Side-chain swaps in a minibinder against a Trichinella FLYWCH-type domain-containing protein

Target sequence: MAADLHLVLNNRNNYNLVYEGRVHLLRHTNFEDKQWVCQRVRSGCRGTVYTNLEVNTVLRTAPHAVTCTADDYILYKMEKKNTL

Starting binder, 74 residues: SRLSEEEIRRYFERMRELYRQGGEENRRRLRRLFEELKRRAEEEQFSPAQQEIYNRLWSLGPQRALDELDREQQ

Predicted starting complex, target first:
Amino acid sequence: MAADLHLVLNNRNNYNLVYEGRVHLLRHTNFEDKQWVCQRVRSGCRGTVYTNLEVNTVLRTAPHAVTCTADDYILYKMEKKNTL
Amino acid sequence: SRLSEEEIRRYFERMRELYRQGGEENRRRLRRLFEELKRRAEEEQFSPAQQEIYNRLWSLGPQRALDELDREQQ
């Protein structure tokens, strides 16, 4: 089953990764994988997603903080904001 | 010479081809191209607009990066 990965442009015209209701920022790209860290990393969330270079496969993950609540409507909110 | 958008496109085209072919030899070639592009981009003095484009391409895999370049040409 393919992972439900979404790359979405942010306010700075960079791509962020949306996975399982949370936004992740690209921290590192090397030949083996891409490391995407939770947007709330500075608030203490250590959620992390490792993907392949094409960003169509999840290789491994680290859990988000208990306080980092998934938002099932995150893609809808981001799309509506860009339209306005 | 400078790293133009056309040269960047050629790198991603070759990377996509090698990625799809697979195999140990092609993976070594792919690694070489990946590292070469990364090094050249780091040495290039991009304008702010060019840097923004490059950063977006680097967030994408080879196929999506090529699609992004097509959008930029319009």

The site spans target strands carrying Asn13, Tyr15, Thr29 and Lys34, and loops at Asn30 to Glu32 and Leu53 to Val55. The starting binder meets it mainly with helices 2, 3 and 4. Every structure and every effect on binding here is computed, not measured. Each mutant carries swaps in the incumbent, the best binder so far.

1. What is the call on serine 59 to glutamate with glutamine 63 to tyrosine: keep, cut or indifferent? Result: Cut; predicted binding is far worse. In the incumbent, the backbones of Ser59 (helix 3) and Gln63 (helix 4) hydrogen-bond to target Lys34 and Glu54, respectively. The mutant cannot be placed reliably on the target, and this pairing cannot show which swap is responsible.

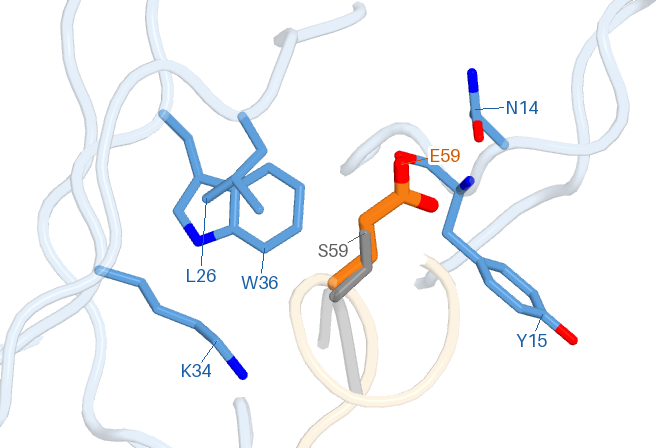
Serine 59 to glutamate, overlaid on the earlier pose near target Leu26, Lys34 and Trp36, with the old side chain gray, the new one orange and target residues blue. Here and below, any dashes link polar atoms that lie close in one sampled model; the text counts only contacts that most of the models share.

2. Is glutamine 63 to tyrosine alone predicted to be affinity-enhancing, affinity-reducing or neutral? Result: Strongly affinity-reducing, again without a dependable pose. This swap is enough for a large loss, leaving the effect of glutamate at 59 unknown. Tyrosine could still offer its backbone to target Glu54, so the trouble may be a bulky ring beside that loop.

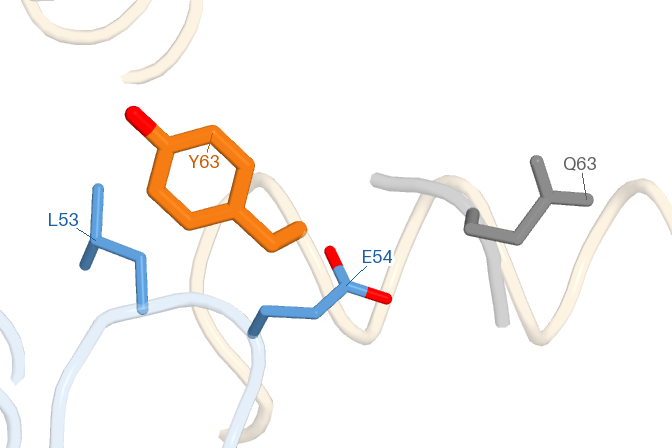
Glutamine 63 to tyrosine, overlaid on the earlier pose beside target Leu53 and Glu54.

3. Briefly, what do serine 59 to valine and proline 62 to tyrosine do to predicted binding? Result: They impair it. Binder Pro62, at the start of helix 4, only grazes target Glu54, and the mutant's placement is uncertain. Losing proline's rigidity could unsettle that turn, but the swaps are not separated here.

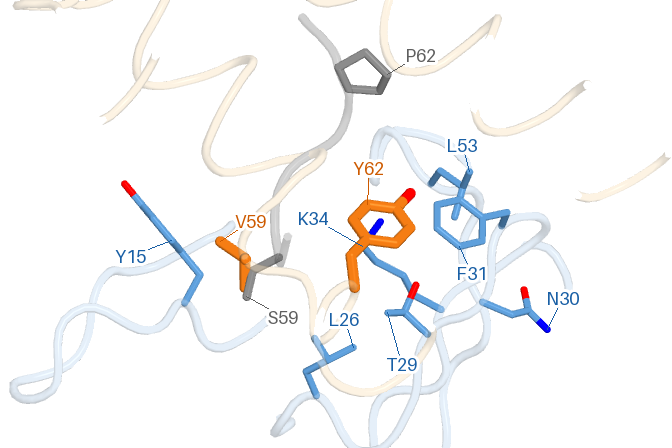
Serine 59 to valine and proline 62 to tyrosine, with target Tyr15, Phe31, Lys34 and Leu53.

4. Keep, cut or indifferent: glutamine 63 to glutamate? Result: Cut; modelled binding falls sharply, and no clear pose emerges. The side chain keeps roughly its size but gains a negative charge next to target Glu54, so repulsion is a likely cause.

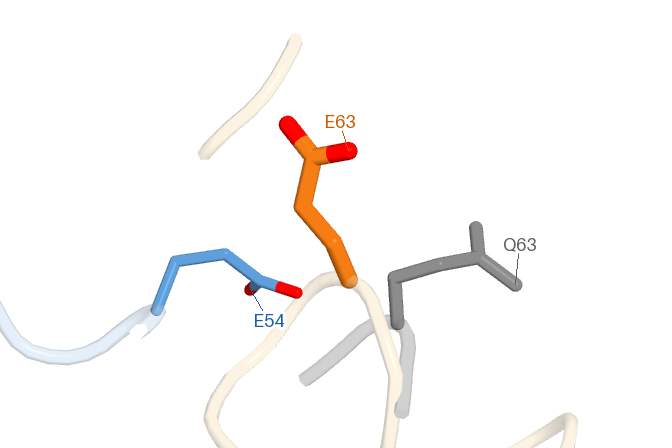
Glutamine 63 to glutamate, overlaid on the earlier pose beside target Glu54.

5. Does tyrosine 19 to phenylalanine enhance predicted affinity, reduce it or leave it alone? Result: It reduces it greatly. Binder Tyr19, in helix 1, only brushes target Asn52, yet removing its hydroxyl leaves no trustworthy pose. So faint a contact hardly explains the loss, though the hydroxyl may suit the asparagine's polar amide.

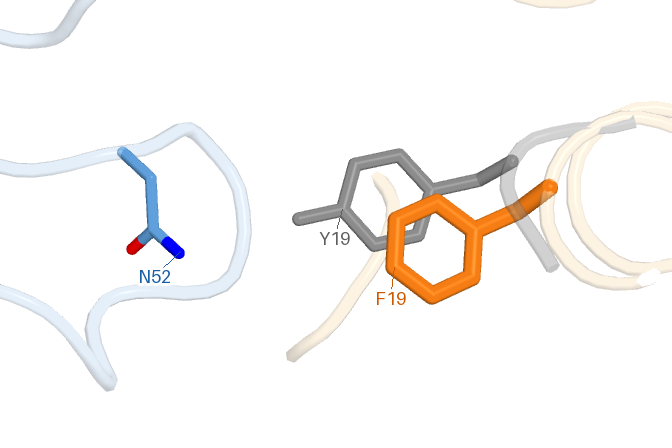
Tyrosine 19 to phenylalanine, overlaid on the earlier pose near target Asn52.

6. In short, arginine 27 to glutamate and binding? Result: A severe predicted impairment. Binder Arg27, in helix 2, forms a salt bridge with target Glu32, while the mutant has no settled placement. Reversing the charge probably turns that attraction into repulsion.

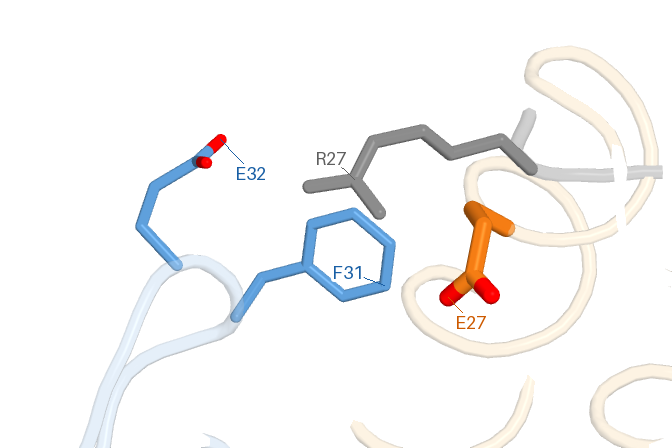
Arginine 27 to glutamate, overlaid on the earlier pose by target Phe31 and Glu32.

7. What is the call on leucine 30 to tyrosine with phenylalanine 34 to methionine? Result: Cut; binding is predicted to be much worse. In helix 2 of the incumbent, Leu30 lightly touches target Phe31, and Phe34 lies against target Thr29, Asn30 and Phe31. The mutant docks unconvincingly, which could reflect crowding at 30, loss of the flat ring at 34, or both.

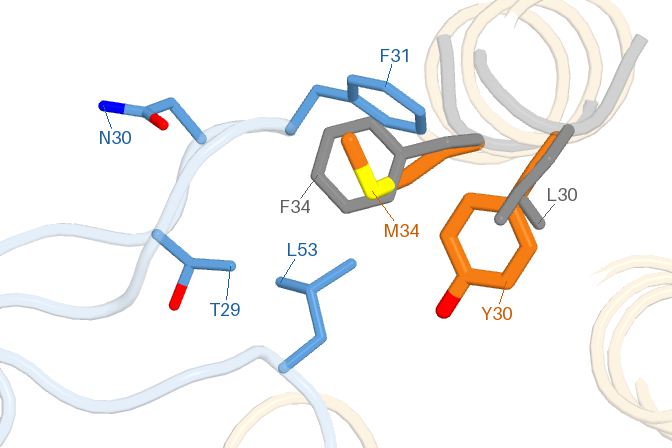
Leucine 30 to tyrosine and phenylalanine 34 to methionine, overlaid on the earlier pose by target Thr29, Asn30 and Phe31.

8. How would you classify phenylalanine 34 to asparagine with tryptophan 58 to glutamine? Result: Strongly affinity-reducing in the prediction, with no reliable pose. Binder Phe34 and Trp58 (helix 3) both rest on target Thr29. Trading these rings for smaller polar amides presumably strips away hydrophobic packing, though neither swap can be blamed separately.

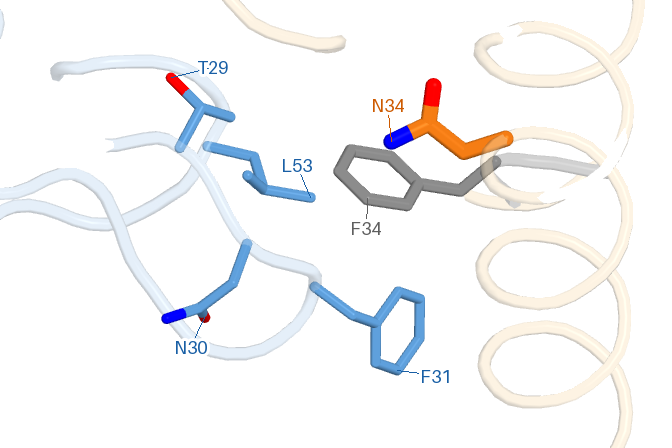
Phenylalanine 34 to asparagine, overlaid on the earlier pose by target Thr29, Asn30 and Phe31.

9. Briefly, what does leucine 30 to threonine do to predicted binding? Result: It impairs it badly. The slight contact of binder Leu30 with target Phe31 does not explain why the pose becomes uncertain. Threonine is shorter, more polar and less suited to a helix, so it may weaken helix 2 itself.

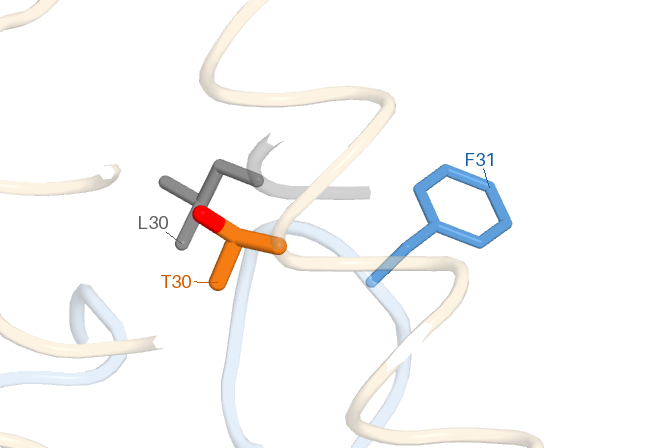
Leucine 30 to threonine beside target Phe31.

10. Keep, cut or indifferent: glycine 61 to methionine? Result: Cut; computed binding is far worse. Binder Gly61, in the loop between helices 3 and 4, hydrogen-bonds backbone to backbone with target Leu53. The mutant finds no convincing pose, perhaps because this close turn needs glycine's small size or backbone freedom.

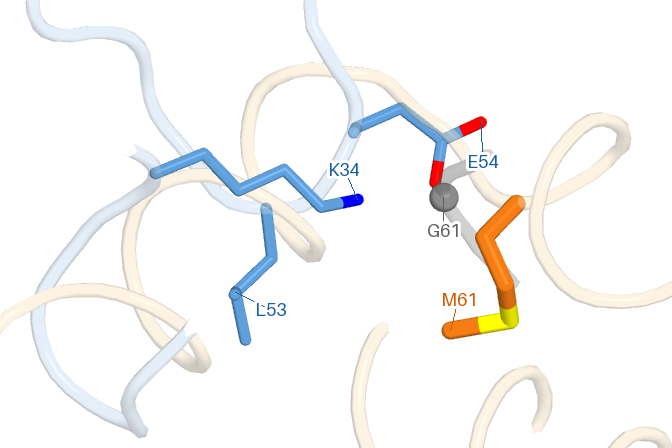
Glycine 61 to methionine, overlaid on the earlier pose near target Lys34, Leu53 and Glu54.

11. Is arginine 31 to lysine with tryptophan 58 to methionine expected to be affinity-enhancing, affinity-reducing or neutral? Result: Strongly affinity-enhancing, and both swaps enter the incumbent. Binder Lys31, in helix 2, lies against target Phe31 as the arginine does. Binder Met58 keeps the backbone hydrogen bond to target Lys34 but gives up tryptophan's packing on target Thr29. Elsewhere, binder Arg27 gains packing against target Glu32, and binder Arg64 loses its hydrogen bond to the backbone of target Glu54. Slimmer side chains may let the helices seat better, but the contacts do not clearly explain so large a gain, and neither swap is tested alone.

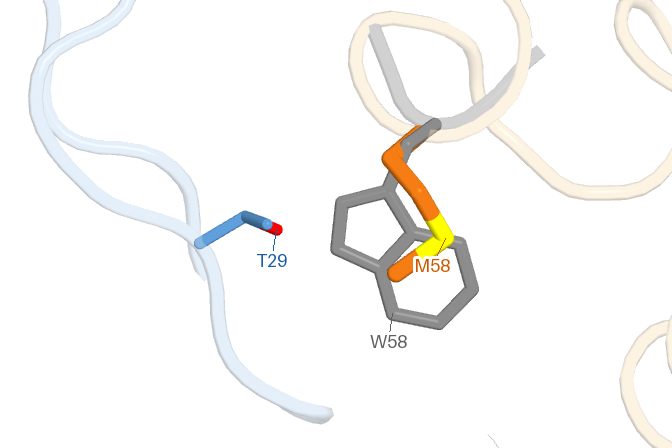
Tryptophan 58 to methionine near target Thr29.

12. In short, glutamine 63 to serine and predicted binding? Result: It improves, and Ser63 joins the incumbent. Serine keeps the backbone hydrogen bond to target Glu54 and also bonds to it through its hydroxyl. Binder Arg64 regains its bond to that glutamate's backbone, while binder Leu60 loses its backbone bond to target Lys34. A small, neutral donor seems to suit this acidic spot, which would also fit the losses with bulky tyrosine and charged glutamate.

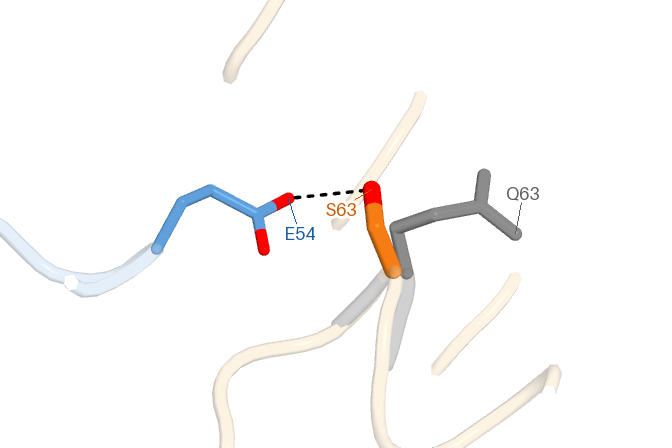
Glutamine 63 to serine beside target Glu54.

13. What is the call on serine 59 to valine by itself? Result: Indifferent; predicted binding is about flat, and the incumbent keeps serine. Ser59 now only skims a patch that includes target Tyr15, Leu26, Lys34 and Trp36. Valine nestles against that leucine and tryptophan, and its backbone hydrogen-bonds to the lysine, but binder Arg56 loses its packing on target Asn13. These changes may cancel. The result points toward the proline swap as the problem in mutant 3, although the incumbent has changed since.

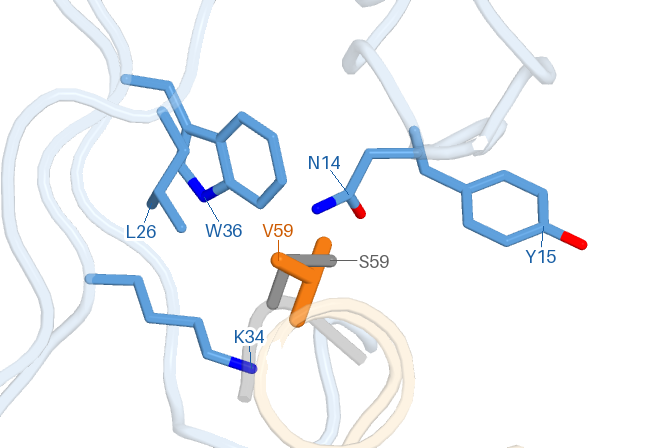
Serine 59 to valine among target Tyr15, Leu26, Lys34 and Trp36.

14. How would you classify arginine 56 to asparagine with proline 62 to alanine? Result: Predicted affinity is greatly reduced. In the incumbent, Arg56 of helix 3 stretches along target Asn13, Asn14 and Tyr15, and Pro62 now sits against target Leu53 and Glu54. The mutant lacks a credible pose. Asparagine may be too short or alanine may loosen the turn, but the pair cannot distinguish these explanations.

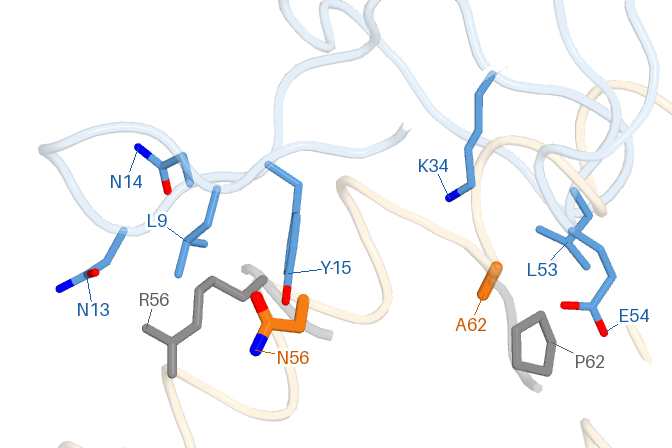
Arginine 56 to asparagine and proline 62 to alanine, overlaid on the earlier pose by target Asn13, Tyr15, Leu53 and Glu54.

15. Briefly, what does phenylalanine 34 to tyrosine do to modelled binding? Result: Essentially nothing, so Phe34 stays. The ring still covers target Thr29, Asn30 and Phe31, and the new hydroxyl hydrogen-bonds to that threonine's side chain and backbone. Binder Arg56 again loses its packing on target Asn13. The new bonds may only repay that loss and the cost of taking a hydroxyl out of water.

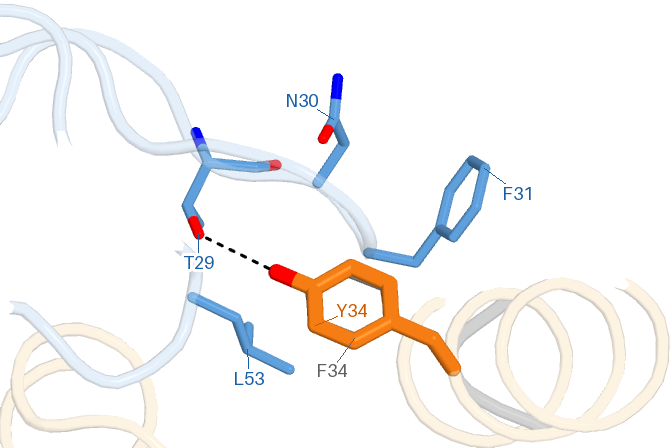
Phenylalanine 34 to tyrosine against target Thr29, Asn30 and Phe31.

16. Keep, cut or indifferent: serine 59 to arginine? Result: Cut; predicted binding is far worse. Where serine makes only glancing contact, arginine presses on target Asn14 and Leu26 and hydrogen-bonds to that asparagine, while its backbone bonds to target Thr29 and Lys34. These added contacts do not explain the loss. A long, positive side chain may be costly in a partly hydrophobic patch beside a lysine, where small, neutral serine and valine both fit.

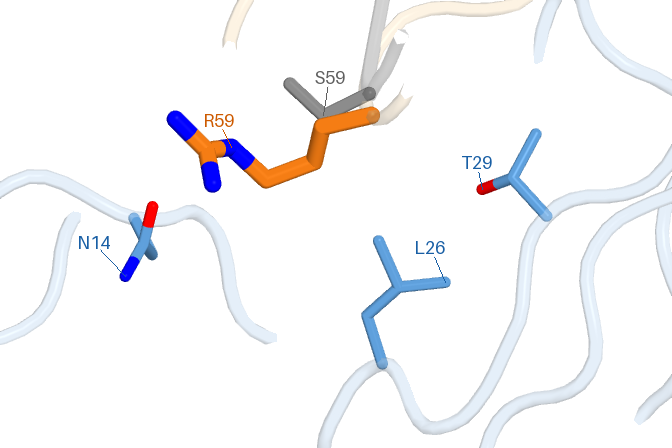
Serine 59 to arginine near target Asn14, Leu26 and Thr29, with the old binder overlaid on the new pose.

The best design overall is mutant 12, which is predicted to bind far better than the start. It carries arginine 31 to lysine, tryptophan 58 to methionine and glutamine 63 to serine.

Final binder: SRLSEEEIRRYFERMRELYRQGGEENRRRLKRLFEELKRRAEEEQFSPAQQEIYNRLMSLGPSRALDELDREQQ

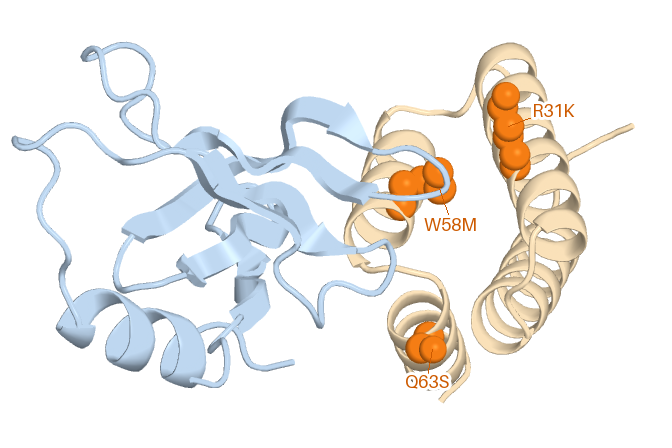
The final complex, with the target pale blue, the binder pale orange and the side chains that differ from the start as orange spheres.

What does this target want from a binder? Along target Thr29 to Glu32, the predictions favor a positive arginine at binder position 27, leucine at 30 and an aromatic ring at 34, either phenylalanine or tyrosine. Binder Lys31 and Met58 are favored as a pair.

Along target Asn52 to Val55, they favor glycine at binder position 61, a small neutral donor at 63 and tyrosine at 19, which hydrogen-bonds to target Asn52 in the final model. Binder Pro62 appears worth keeping, as does Arg56 along target Asn13 to Tyr15, though the evidence for both comes from paired swaps. Binder position 59 does best small and uncharged. Binder Leu60 and Glu68 engage target Tyr15, and binder Arg64 reaches target Leu7, Glu54 and Val55, but no mutant tests those positions.

The predictions argue against negative charge facing target Glu32 or Glu54, bulk at binder positions 61 and 63, arginine at 59, threonine at 30 and removal of the hydroxyl at 19. Extra contacts alone do not ensure better predicted binding.